Biochemist: The target is the gammaproteobacterial murein DD-endopeptidase MepS, also called murein LD-carboxypeptidase: MRTGLLLFVLLLVGCSHHAPPINSRLSDSITVIAQLRDQLGSWRGTPYRYGGMSRGGVDCSGFVYLTFRDRFDLQLPRTTSAQSDIGTRISKDDLLPGDLVFFKTGSGENGLHVGIYDTDNAFIHASTSQGVIRSSLDNVYWRKVFWQARRI

The starting minibinder has 79 residues: QDIKNMSKEEKAELKKFLLQEKKDIKKRYEADLAEFEAERRESKDKKKKEEIDADIAELKHEYKAFLKFVKELLRELDQ

Computed backbone of the complex, before any changes:
Amino acid sequence: MRTGLLLFVLLLVGCSHHAPPINSRLSDSITVIAQLRDQLGSWRGTPYRYGGMSRGGVDCSGFVYLTFRDRFDLQLPRTTSAQSDIGTRISKDDLLPGDLVFFKTGSGENGLHVGIYDTDNAFIHASTSQGVIRSSLDNVYWRKVFWQARRI
Amino acid sequence: QDIKNMSKEEKAELKKFLLQEKKDIKKRYEADLAEFEAERRESKDKKKKEEIDADIAELKHEYKAFLKFVKELLRELDQ
């Protein structure tokens, strides 16, 4: 009689399709959105630069590295390749603010590109051609080159 | 998304984006290469020059890979 109730309670703890962020600094989506919007406002127009890590020029993984260090107090790997291997793989339909989005663009390190998802199917990144901007995952180019997403 | 599943309008938009991206990345490549070459010319340390030469080689390799990637996508769009 007591055994049946315990099994019923365990079944209610069920699976979730949405993996939570591993780090508590990313668990409040409203705060993460606010931080990413302020980061974009601060960095918008910074040109792309191979290997760049400054307001004078930044590459895609450098922008991600600096954003996570300065906004979330998290030290990520420096390269796009290493960033693509961390955290939990996330389906495109399950994206949350702060998730990393990766693309196979043919440019950059090993032909890889990375950005940070914010809201409304959009992400912020250091574009090779346009510098730091916000782009849409609904854009035909970004849909074509999308590879994977990761949650830290 | 596979190109085969795109509408005619989406294919035209993608082609326009790729042609503009090719122009813009060429400008970025030329600027980065010129900066590395100037830094190499000013350096007096042989070890530093060798590091810059490796960076230049990697930059050229990445640019060639990008051109191959774009060429293949443009070819797919034209079939």

Where do they meet?

Structural biologist: Two binder helices lie across the target's loops around Tyr50, Gly106 and Ser129, and its helix from Val140 to Val145. All structures and outcomes here are computed, not measured, so real binding may differ.

Biochemist: What does Q1H/E13K do?

Structural biologist: It ranks far worse than the start, with no reliable pose. Originally, binder Gln1 hydrogen-bonds to target Arg143, and binder Glu13 rests against target Val140. Lysine may be unwelcome near this positively charged target helix, but either mutation could be responsible.

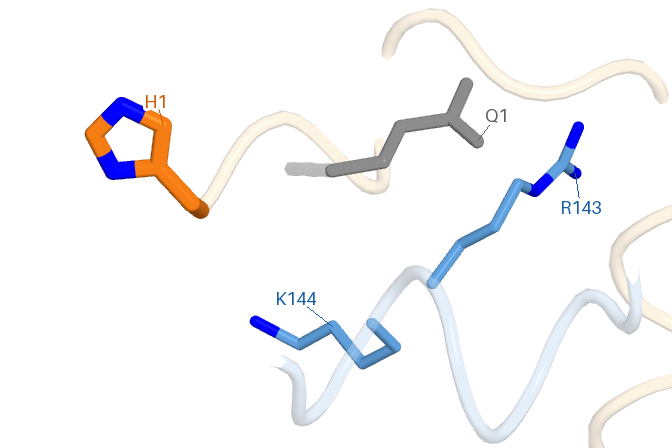
Q1H overlaid on the earlier pose near Arg143 and Lys144, with the old side chain gray, the new orange and target residues blue. Only one of the repeated predictions is pictured each time, with dashes for its possible hydrogen bonds; only those that persist from model to model count as bonds in the text.

Biochemist: And I3W/F69N?

Structural biologist: Predicted binding is far weaker, and the placement is again uncertain. In the start, binder Ile3 touches target Lys144, while binder Phe69 covers target Thr105, Gly106 and Val145. A small, polar asparagine probably cannot replace that ring, though the bulky tryptophan may also interfere.

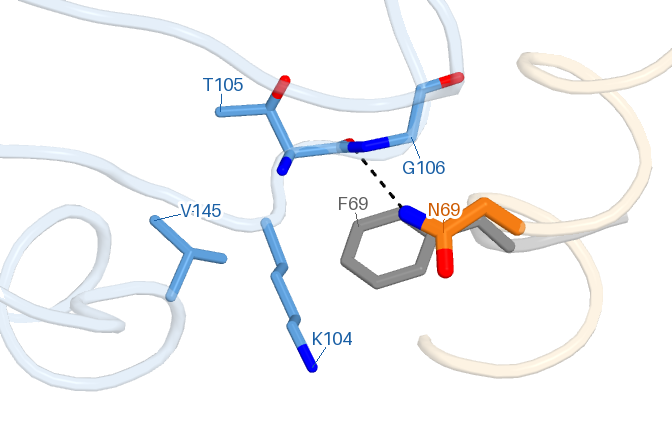
F69N beside target Lys104, Thr105, Gly106 and Val145.

Biochemist: What about I3Q/M6Y?

Structural biologist: It underperforms the start in silico. Binder Tyr6 keeps methionine's contacts with target Val140 and Lys144, but Gln3 lets go of Lys144, and Gln1 loses a hydrogen bond to target Arg143. New contacts with Lys144, including a salt bridge from binder Glu76, apparently do not compensate.

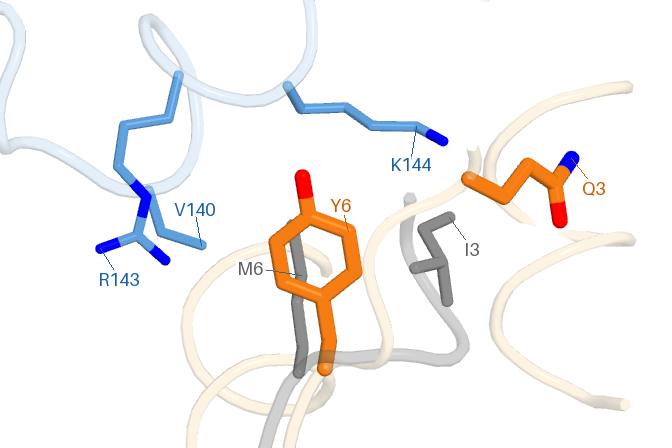
I3Q/M6Y near target Val140, Arg143 and Lys144.

Biochemist: How does E35W/F69T fare?

Structural biologist: It ranks far below the start. In the binder's first helix, Trp35 trades a salt bridge with target Arg49 for packing. In the second, Thr69 reaches only target Gly106, leaving Thr105 and Val145, which suggests it is too small. Binder contacts with target Tyr48 and Tyr50 also disappear.

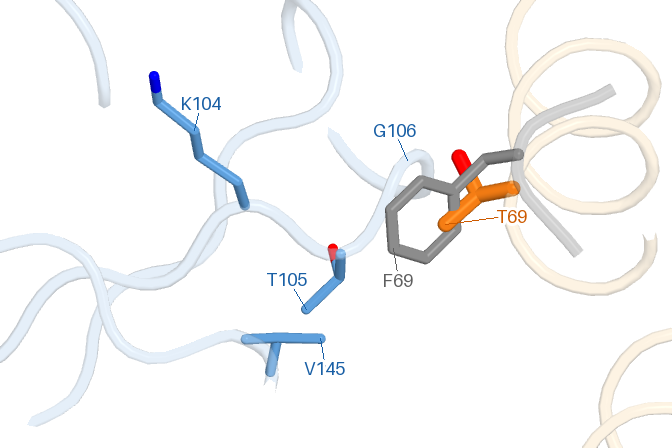
F69T with target Lys104, Thr105, Gly106 and Val145.

Biochemist: And E13Y/F17H?

Structural biologist: The pair is predicted to be severely damaging, and no convincing pose emerges. Binder Glu13 and Phe17 originally lie against target Val140 and Tyr141. Histidine may be too polar a partner for Tyr141, or tyrosine too bulky beside Val140.

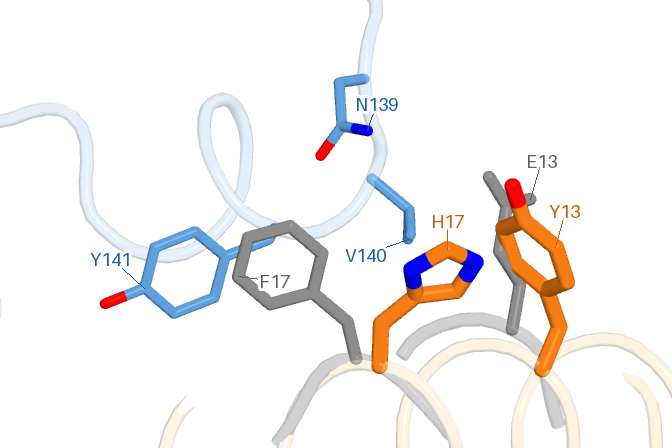
E13Y/F17H overlaid on the earlier pose, near target Asn139, Val140 and Tyr141.

Biochemist: What happens with I3V/D32S?

Structural biologist: It ranks level with the start. Binder Val3 still touches target Lys144, so a smaller aliphatic group seems sufficient. Binder Asp32 only grazes target Arg49 and Tyr50, so little is lost when serine makes no lasting contact.

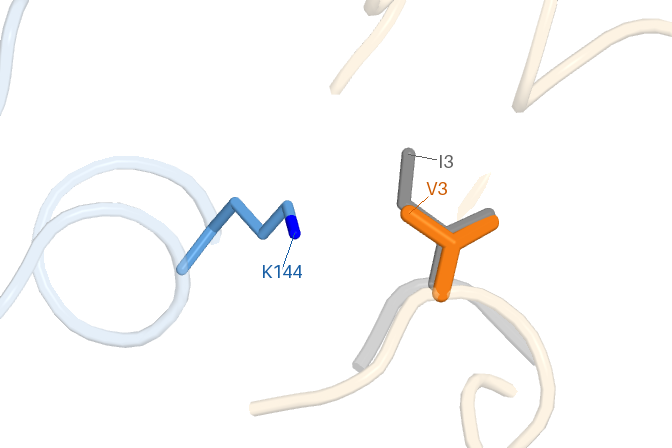
I3V beside target Lys144.

Biochemist: And Q1D/E35F?

Structural biologist: It is predicted to be tolerated, with no real gain. Binder Asp1 replaces hydrogen bonds to target Arg143 with a salt bridge, while Phe35 replaces a salt bridge to target Arg49 with packing. Both exchanges may be neutral, or they may cancel.

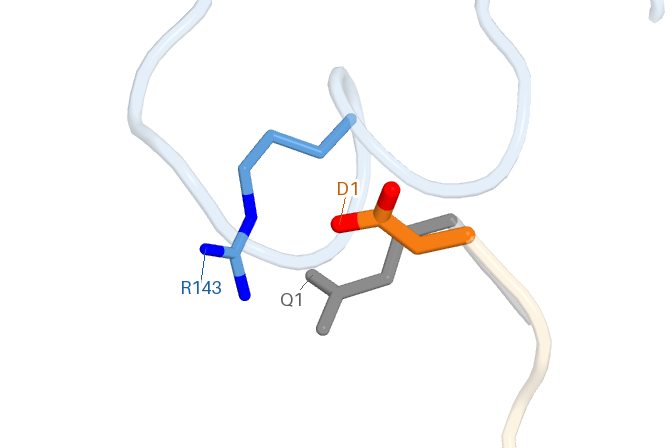
Q1D beside target Arg143.

Biochemist: What about D24K/E35L?

Structural biologist: This variant is predicted to bind more weakly than the start. Binder Lys24 touches target Ser129 as aspartate does, but Leu35 gives up the salt bridge and hardly reaches target Arg49. Binder Arg28 also loses its hold on target Tyr48, so a loosened grip on that loop is a plausible cause.

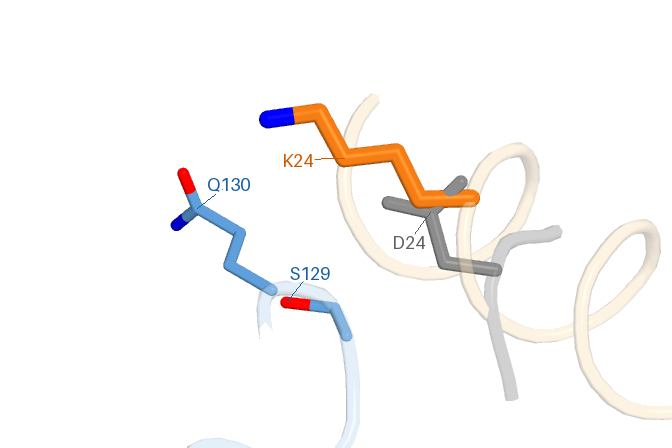
D24K near target Ser129 and Gln130.

Biochemist: How does E35Q/A65G do?

Structural biologist: It outperforms the start in silico and becomes the running best. Binder Gln35 hydrogen-bonds to target Arg49 and lies against it, while binder Glu39 takes over the salt bridge. Binder Gly65, like alanine, only brushes target Gly106. The rearrangement around Arg49 could explain the gain, but neither mutation is isolated.

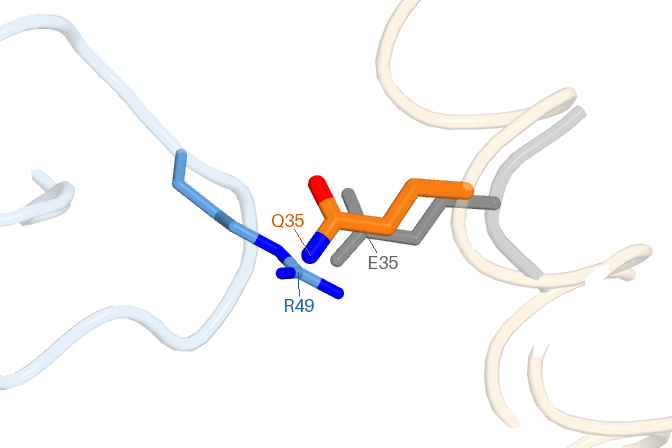
E35Q beside target Arg49.

Biochemist: And F17Y/D32W on that design?

Structural biologist: It ranks far worse than the running best. Binder Tyr17 keeps phenylalanine's contact with target Tyr141. Where Asp32 only skims the target, Trp32 hydrogen-bonds to the Tyr48 backbone and presses on Tyr48 and Thr128. However, binder Gln35 and Phe36 lose their packing against target Arg49 and Tyr50, suggesting that the large ring displaces its neighbors.

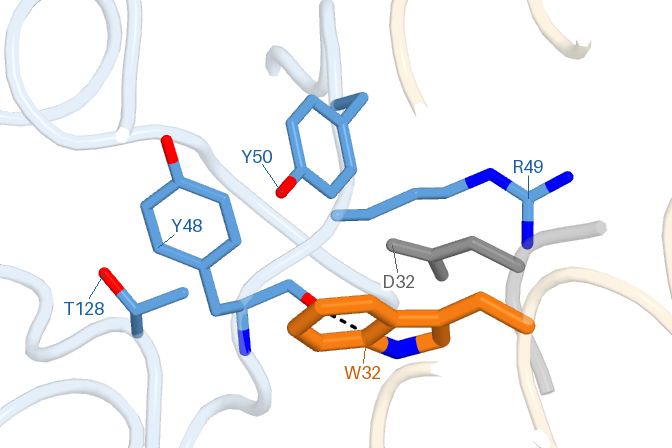
D32W among target Tyr48, Arg49, Tyr50 and Thr128.

Biochemist: What about F17Y/D32N?

Structural biologist: Predicted binding is stronger, making this the new running best. Binder Tyr17 again meets target Tyr141. Asn32 goes beyond aspartate's glancing touch, hydrogen-bonding to the backbone of target Tyr48 and Tyr50 and resting on Arg49, which binder Gln35 releases. Only position 32 differs from the previous trial, so asparagine is clearly favored over tryptophan. Its compact amide, both donor and acceptor, seems suited to exposed backbone.

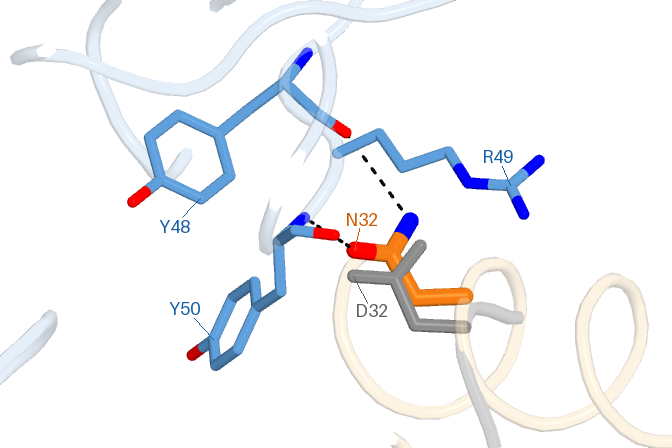
D32N beside target Tyr48, Arg49 and Tyr50.

Biochemist: And E13M/E39S?

Structural biologist: It underperforms the running best badly in silico, with no dependable pose. The mutations remove binder Glu13 from beside target Val140, and binder Glu39's salt bridge to target Arg49. Losing negative charge near target arginines may be costly, though the two effects cannot be separated.

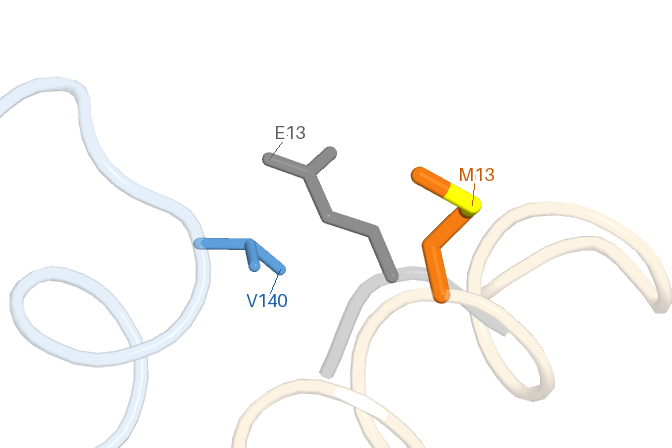
E13M overlaid on the earlier pose beside target Val140.

Biochemist: What does L14I/R28K do?

Structural biologist: Predicted binding is much weaker. Binder Ile14 keeps leucine's contacts with target Val140, Tyr141 and Lys144, but Lys28 abandons target Tyr48 and merely grazes Pro47 and Thr128. Binder Gln1 and Leu18 also lose bonds to target Arg143 and packing on Tyr141, respectively. Arginine's flat end may suit Tyr48 better, or isoleucine's branching may shift the helix.

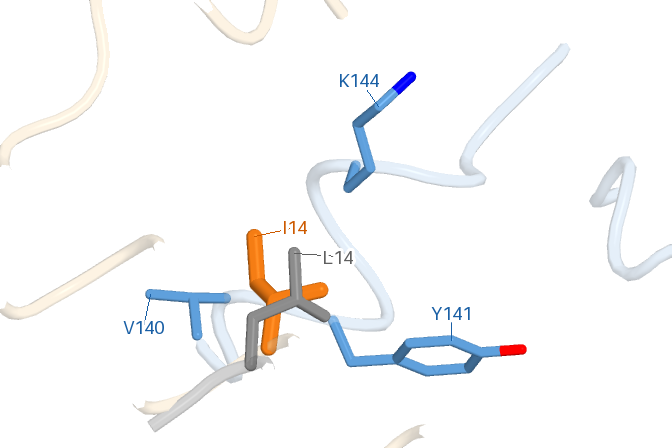
L14I against target Val140, Tyr141 and Lys144.

Biochemist: And Y17F/I25V?

Structural biologist: Its ranking is essentially unchanged from the running best. Binder Phe17 still meets target Tyr141, and Val25 retains isoleucine's contacts with target Thr128 and Ser129. The hydroxyl at 17 therefore seems dispensable, pointing to Asn32 as the likelier source of the earlier gain.

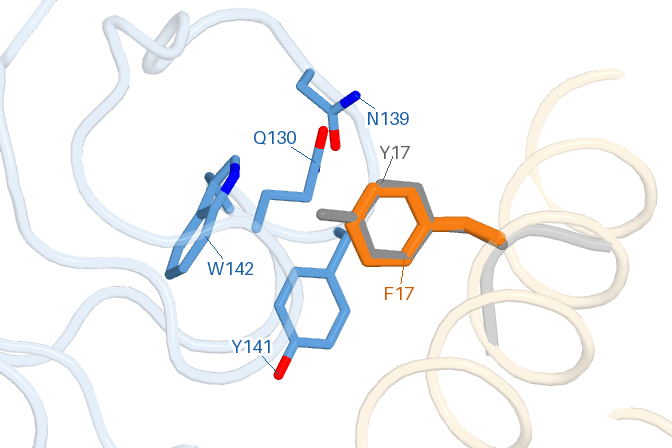
Y17F near target Gln130, Asn139, Tyr141 and Trp142.

Biochemist: How does D55L/E62T fare?

Structural biologist: The pair is predicted to be advantageous and is carried forward. In the binder's second helix, Leu55 settles against target Tyr50, where aspartate has no stable contact. Thr62 keeps glutamate's contacts with target Tyr50 and Gly108 but loses its hydrogen bond to the Glu109 backbone. Binder Glu58 gains a hydrogen bond to Tyr50. Better enclosure of that ring may explain the result, with the credit unresolved between the mutations.

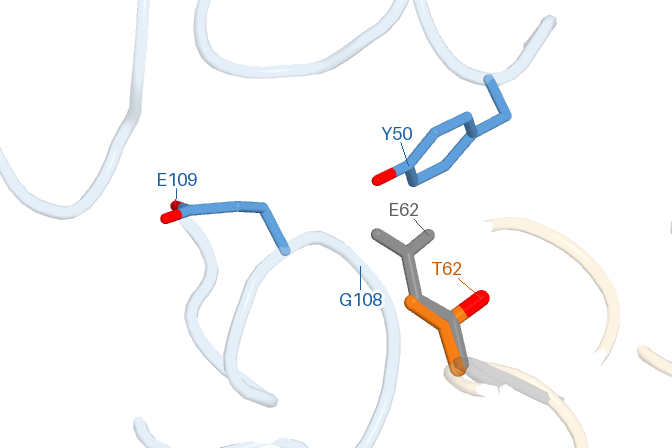
E62T near target Tyr50, Gly108 and Glu109.

Biochemist: And L59V/F69Y?

Structural biologist: It ranks about equal to the running best, which stays. Binder Val59 packs against target Tyr50, which leucine only brushes, but binder Leu55 and Glu58 lose that ring. Binder Tyr69 keeps target Thr105 and Gly106, leaves Val145 and hydrogen-bonds to the Lys104 backbone. Gains and losses appear to balance.

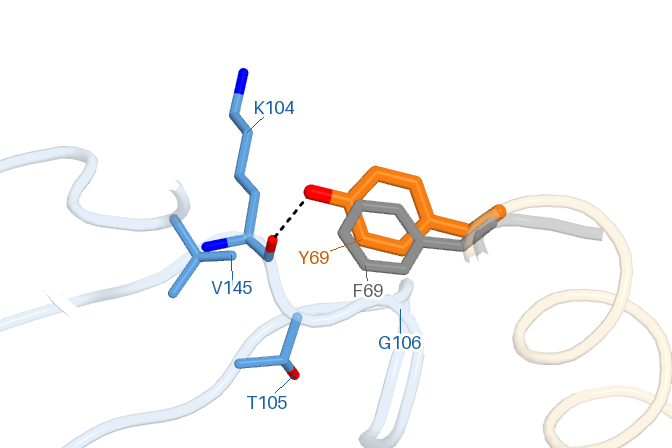
F69Y with target Lys104, Thr105, Gly106 and Val145.

Biochemist: Which design is best overall?

Structural biologist: The one carrying F17Y/D32N/E35Q/D55L/E62T/A65G, which ranks far better than the start and has a confidently predicted interface: QDIKNMSKEEKAELKKYLLQEKKDIKKRYEANLAQFEAERRESKDKKKKEEIDALIAELKHTYKGFLKFVKELLRELDQ

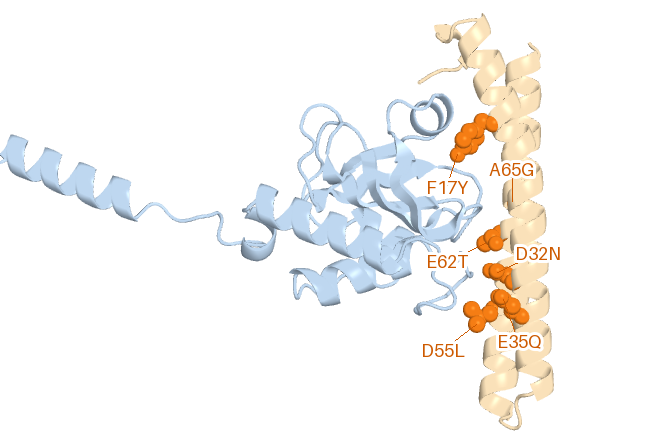
The final complex, with the target pale blue, the binder pale orange and the changed side chains as orange spheres.

Biochemist: So what does this target want from a binder?

Structural biologist: Around target Tyr48 to Tyr50, the predictions favor binder Arg28 against Tyr48, a small amide at 32 for the backbone, and Glu39 opposite Arg49. Binder Phe36, Leu55, Glu58 and Thr62 surround Tyr50.

Along the target's Val140 to Lys144 stretch, they favor isoleucine or valine at binder position 3, Met6, Leu14, and phenylalanine or tyrosine at 17, with Gln1 and Glu10 meeting Arg143. Near target Gly106, binder Phe66 and an aromatic ring at 69 supply the packing. Between these patches, binder Glu21 hydrogen-bonds to target Ser129, beside an aliphatic residue at 25.

The clearest thing to avoid is tryptophan at binder position 32. Replacing Glu13, putting small polar residues at 69, and L14I/R28K all accompany large predicted losses too, although those mutations appear only in pairs.